Edits to a minibinder against a Eubacteriales ACT domain-containing protein

The target is an ACT domain-containing protein from Eubacteriales.

Target sequence: MKQLSVFMENREGRLEEVLAVLKNNKVNIASLSLADTNEFGILRMLVNKPEAAYDALKRNGFSSRLTDVLAVKLSHRVGMLQELLEAICEVHINIEYMYALSTGGDDASMVLKTSNLEATEKTLRDKGVEIITPEEIGLDFD

Starting binder: GLRRYARFFRAQFEALRRAREENGDDELIVIVHGDFDFAAEDDDKPLPEVEAMPLKEALRRYGR

The two are predicted to dock like this:
Amino acid sequence: MKQLSVFMENREGRLEEVLAVLKNNKVNIASLSLADTNEFGILRMLVNKPEAAYDALKRNGFSSRLTDVLAVKLSHRVGMLQELLEAICEVHINIEYMYALSTGGDDASMVLKTSNLEATEKTLRDKGVEIITPEEIGLDFD
Amino acid sequence: GLRRYARFFRAQFEALRRAREENGDDELIVIVHGDFDFAAEDDDKPLPEVEAMPLKEALRRYGR
């Protein structure tokens, strides 16, 4: 699925402006994660209209990127997170970043960007890990 | 290492779980304060501080 990243070098008021652009373009947000460093902020989002959101942000002067990512559901089973990470490591795939999906119920969910998403997906499916679809996180597609 | 990744994810998930308990169905955002070095192999390297909060609270804090 597509992840939208927005790069915010000037933090004053920028988060509110990004959300306003998305709202004005009828983009729904299923998940938000903000990486806040001393030099910049990166807002990572899963949205229902990723290309429209990208275009709207560009028209409004924001730097953004669409990236292919995996979203996976972690069961309540003890040690499942460790097993997932070990499985990825065994096939020599690097994790470029990961974060917790901010929406969801009692089940833990994770977003992954790796050096080889196709191989990651196959490896995780072979281990019985559930890959989350956009429909499963409540995104309405046009 | 793998233990750093697991601790980083677990910190985020725990912050989200607590925020959901406190705020019901409010839209939440996870905030990571600093860089997490995914290339580091040293499992003892410190983790960035992580928190979760309602999006409206984040807008008040970061949007002024």

Nothing here has been measured: the structures and all effects on binding are computed predictions.

The first mutant, L55W in the binder's second helix, scores below the starting design, which remains the template. Leu55 rests against target Leu19 and Leu32. The tryptophan mutant cannot be placed reliably on the target, so it is only an inference that the indole is too big for this aliphatic patch.

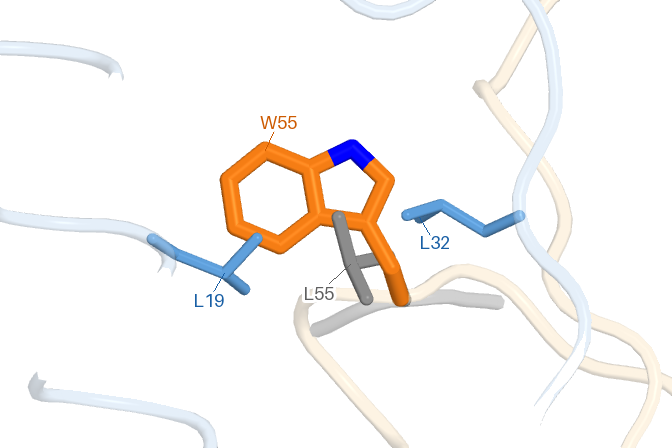
L55W beside target Leu19 and Leu32, with the old side chain gray, the new one orange and target residues blue. Only one of the repeated predictions is pictured each time, with dashes for its possible hydrogen bonds; the text counts only contacts that most of the models share.

One turn along, L59F is a poorer predicted binder. Leu59 lies against a target helix at Leu15, Glu16 and Leu19. Phenylalanine keeps the hydrophobicity but yields no dependable complex, which suggests that size and shape matter here.

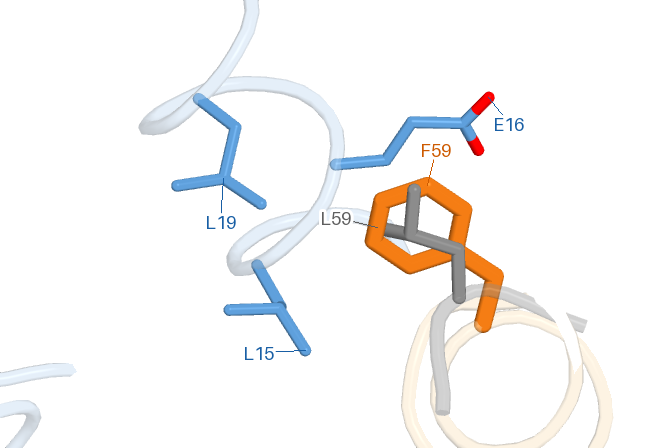
L59F with target Leu15, Glu16 and Leu19.

Q12I, in the first helix, comes out behind in the prediction. Gln12 leans on target Tyr99 and hydrogen-bonds to the backbone of target Ala100. The mutant's placement is uncertain, but an isoleucine side chain cannot make that bond, a plausible cost.

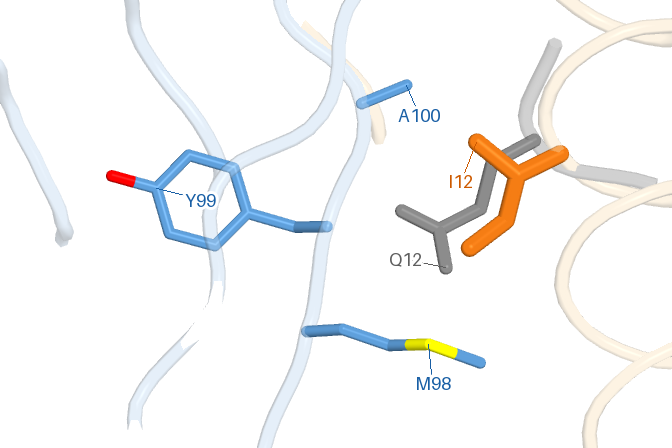
Q12I with target Met98, Tyr99 and Ala100.

On the binder's strand, V30F scores about level with the template and is not kept. Both residues pair through their backbone with target Leu32 and Leu34, an interaction that asks little of the side chain. The ring adds a contact with target Ser33, while binder Ile29 loses one with target Leu34.

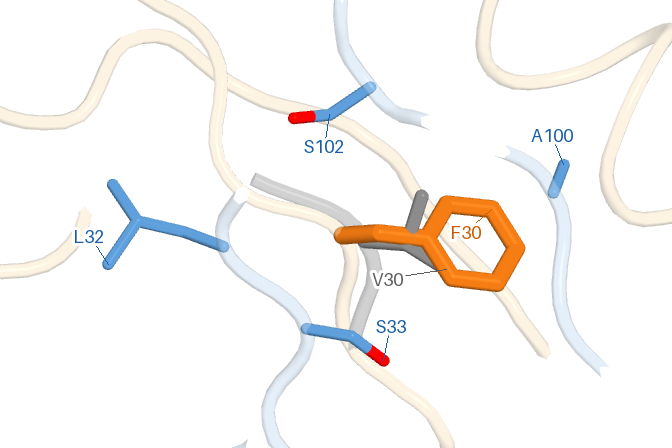
V30F with target Leu32, Ser33, Ala100 and Ser102.

Q12Y is predicted to bind worse. No trustworthy structure emerges, but tyrosine probably holds its hydroxyl too far out to replace glutamine's bond to target Ala100. Together with the isoleucine result, this points to a need for a polar group at glutamine's reach.

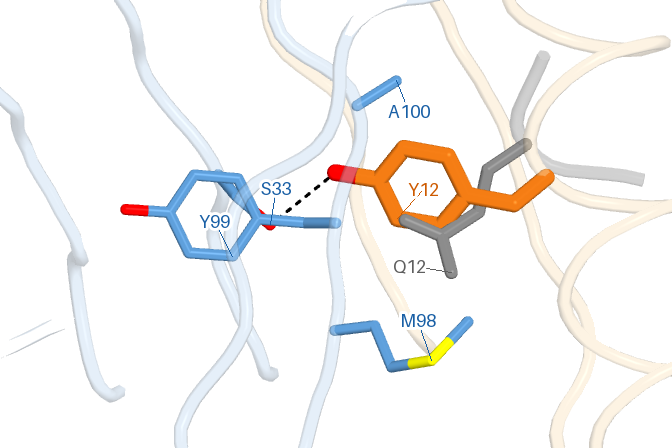
Q12Y with target Ser33, Met98, Tyr99 and Ala100.

L55F scores below the template. How this mutant would sit is unresolved. Since both aromatic replacements fall behind, the surface of target Leu19 and Leu32 seems to prefer leucine's smaller, branched shape to a flat ring.

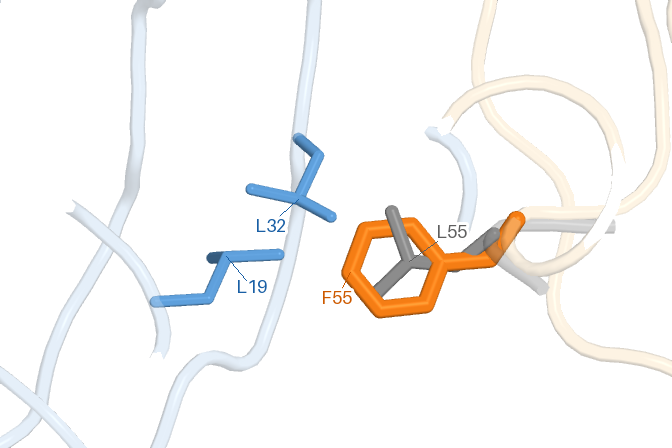
L55F with target Leu19 and Leu32.

A58V, in the second helix, makes a poorer predicted binder. Ala58 only grazes target Leu15, and the mutant has no reliable docking to inspect. Valine's beta branch may crowd the site or destabilize the helix.

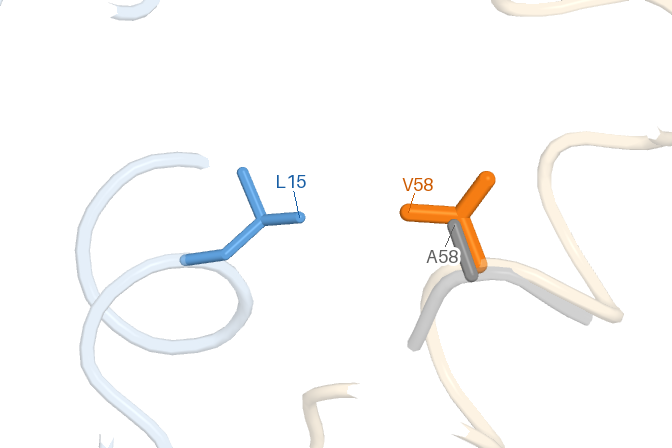
A58V with target Leu15.

D35S, in the loop after the strand, leaves the prediction essentially unchanged, and the template stays. Asp35 brushes target Thr37 and serine makes no consistent contact, so the charge appears to matter little.

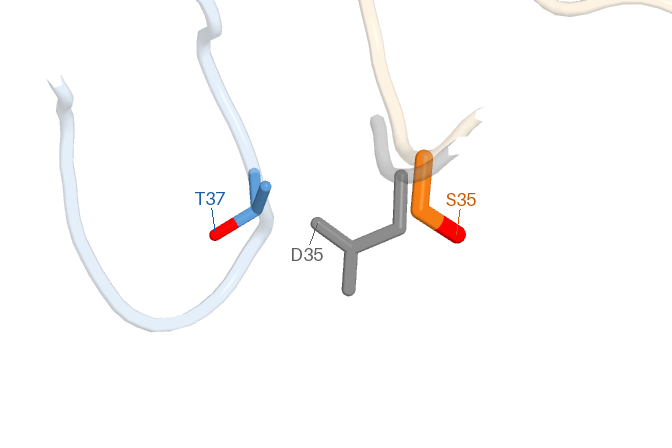
D35S with target Thr37.

I29Y, at the start of the strand, comes out ahead in the prediction and becomes the template. Ile29 lay against target Leu32 and Leu34; Tyr29 instead takes over from binder Leu28 a backbone hydrogen bond to target Ser102. Leu28 now rests on target Ile29 and Leu32, and binder Glu27 leaves that leucine. Binder Val30 gains contact with target Leu32 but loses its backbone bond to target Leu34, and it is now binder Ile31 that pairs with both leucines. The strand appears to slip by one residue, so the gain may owe more to the new register than to any contact made by the ring.

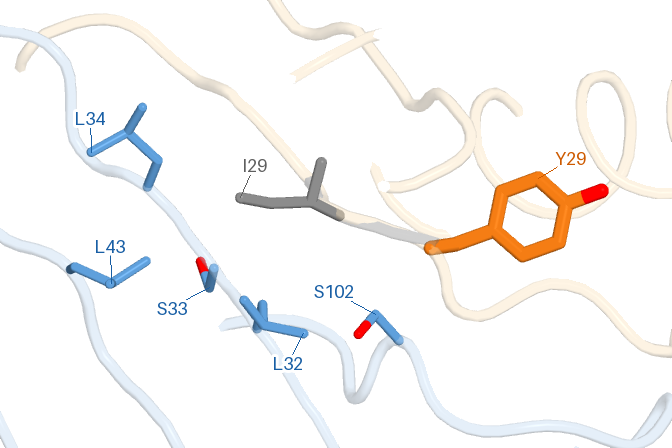
I29Y with target Leu32, Ser33, Leu34, Leu43 and Ser102.

R20S, in the first helix, scores about the same as the new template and is set aside. Arg20 hydrogen-bonds to the target backbone at Ser102, Thr103 and Gly105 and lies against Gly104. Serine hardly reaches that last glycine, and binder Tyr62 also loses target Leu34. The contacts do not explain why this costs so little.

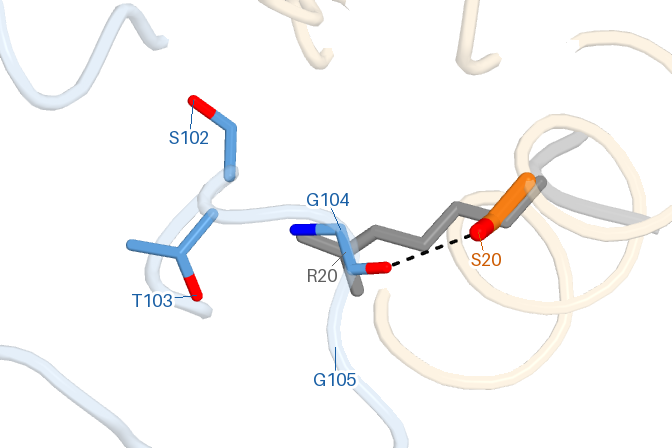
R20S with target Ser102, Thr103, Gly104 and Gly105.

With I31N, the design is predicted to bind worse. Ile31 covers target Ala100 and Ser102 from the middle of the binder's strand. Asparagine keeps the backbone pairing but trades that packing for contact with target Ser33 and a hydrogen bond to the Ala100 backbone. Binder Tyr5 and His33 gain hydrogen bonds too, while binder Phe38 loses target Tyr97. The new bonds may not repay the cost of stripping water from an amide at a site that held a hydrocarbon.

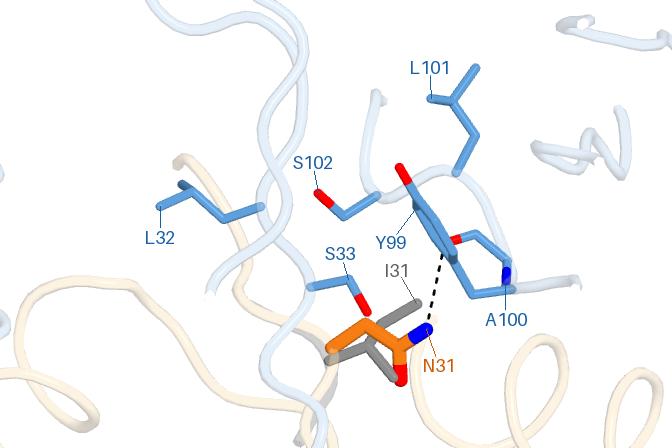
I31N with target Leu32, Ser33, Ala100 and Ser102 among its neighbors.

The double mutant L2V and F9M, both in the first helix, is a better predicted binder and is carried forward. Val2 keeps target Leu85 and Glu86 but gives up Cys89. Met9 retains target Leu81, Met98, Ala100 and Met110, adds Tyr99, and releases Leu74, Val78, Ala108 and Ser109. Binder Phe13 then picks up target Leu74, Ala100 and Ser109. Flexible methionine may let the neighboring ring settle into this hydrophobic surface, though neither edit is tested alone.

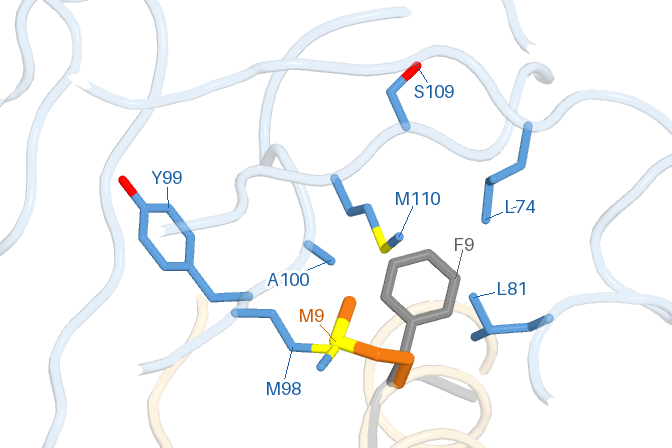
F9M with target Leu74, Leu81, Met98, Tyr99, Ala100, Ser109 and Met110.

V32I makes no real difference to the prediction, so valine stays. Either side chain sits on target Leu34 from the binder's strand, and a new contact between binder Phe38 and target Ile95 brings no evident benefit.

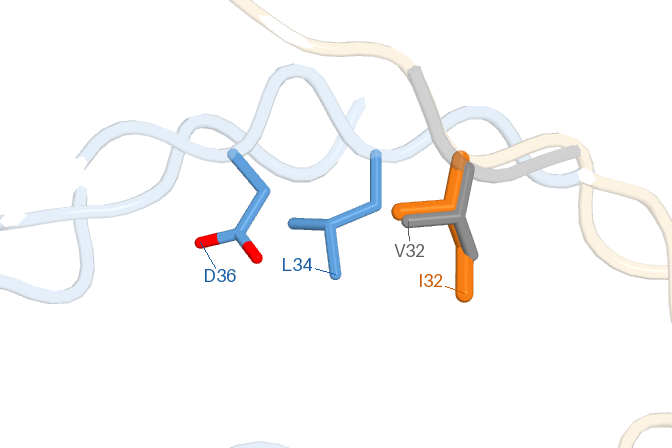
V32I with target Leu34 and Asp36.

Y5K, in the first helix, scores above the template and replaces it. Tyr5 touched target Leu85, Ile95 and Met98, whereas lysine touches only Ile95 and forms no salt bridge. Binder Ile31 meanwhile exchanges target Ser102 for Ser33. These contacts do not account for the gain, although lysine's greater helix propensity could contribute.

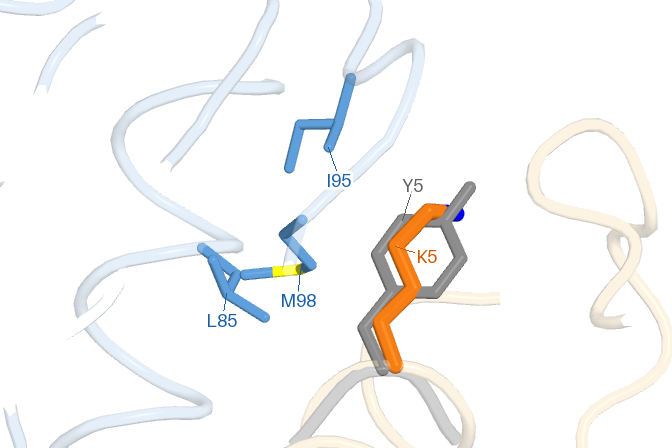
Y5K with target Leu85, Ile95 and Met98.

I31R comes out behind in the prediction. Arginine preserves the strand pairing, stretches along target Tyr99, Ala100 and Leu101, and hydrogen-bonds to target Ser102 and the Ala100 backbone. As with asparagine, extra polar bonds accompany a poorer result, suggesting that this site favors a compact nonpolar side chain.

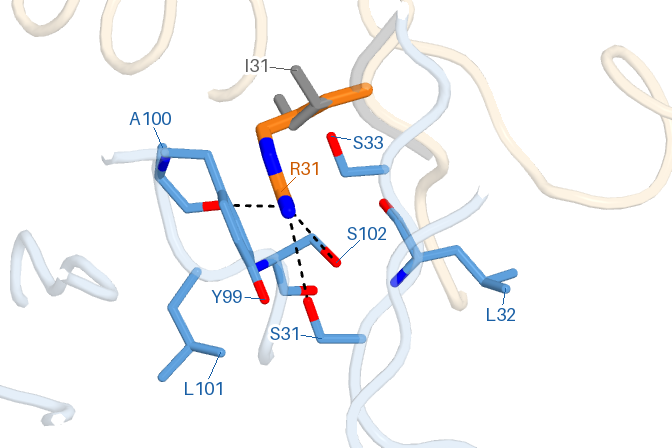
I31R with target Ser31, Leu32, Ser33 and Tyr99 through Ser102.

Together, A6Y in the first helix and F38W in a loop score roughly even with the template, and neither is kept. Tyr6 adds target Leu85 to alanine's contacts with Leu81 and Gln82, and Trp38 adds target Ile95 to the stretch from Glu96 to Met98. Binder Lys5, Arg10 and Phe13 gain contacts as well, but binder Val2 and Arg3 lose theirs with the target helix, so gains and losses may cancel.

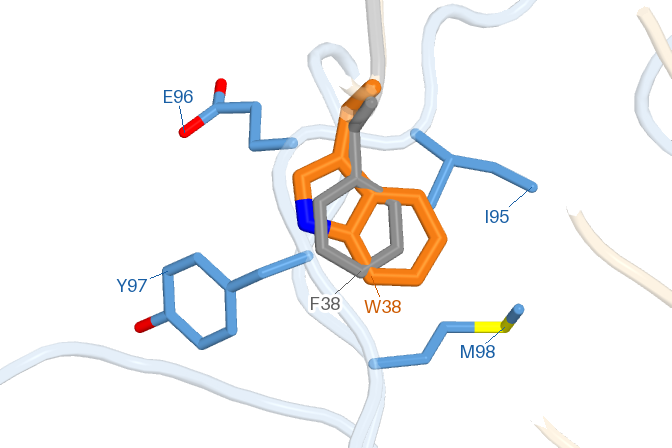
F38W with target Ile95, Glu96, Tyr97 and Met98.

G63E, near the C terminus, is predicted to bind better and becomes the template. Glycine skimmed target Gly13 and Glu16, and glutamate skims only Gly13. Its neighbor, binder Tyr62, however, gains contact with target Arg11 and a backbone hydrogen bond with target Gly13, and binder Lys5 reaches target Met98. Replacing a flexible glycine plausibly steadies the end of the second helix and positions the tyrosine.

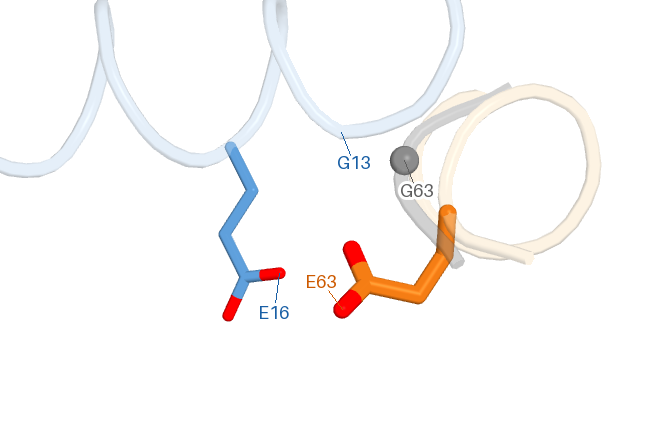
G63E with target Gly13 and Glu16.

That mutant is the best of the series. It carries L2V, Y5K, F9M, I29Y and G63E, and comes out far ahead of the start in the prediction.

Final binder: GVRRKARFMRAQFEALRRAREENGDDELYVIVHGDFDFAAEDDDKPLPEVEAMPLKEALRRYER

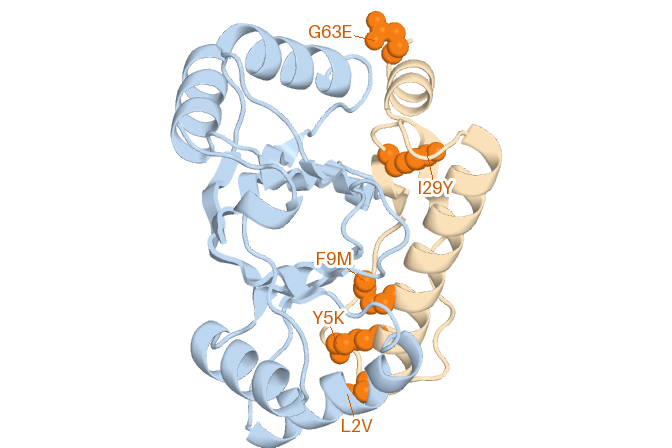
The final complex, with the target pale blue, the binder pale orange and side chains that differ from the start as orange spheres.

The predictions favor a binder that pairs a strand with target Leu32 to Asp36, through the backbones of binder Ile31 and His33, and supports it with two helices. On that strand they favor tyrosine at 29 and a compact hydrophobe at 31, where asparagine and arginine fall behind despite their hydrogen bonds.

The first helix does best with Met9 and Phe13 on the hydrophobic surface around target Ala100, accompanied by Val2 and Lys5, and with the amide of Gln12 bonding to the target backbone. The second favors leucines at 55 and 59, alanine at 58, and glutamate over glycine just after Tyr62. Aromatic rings at binder positions 55 and 59, valine at 58, and isoleucine or tyrosine at 12 are predicted liabilities, while the added bulk tried at 6, 30, 32 and 38 brings no predicted gain.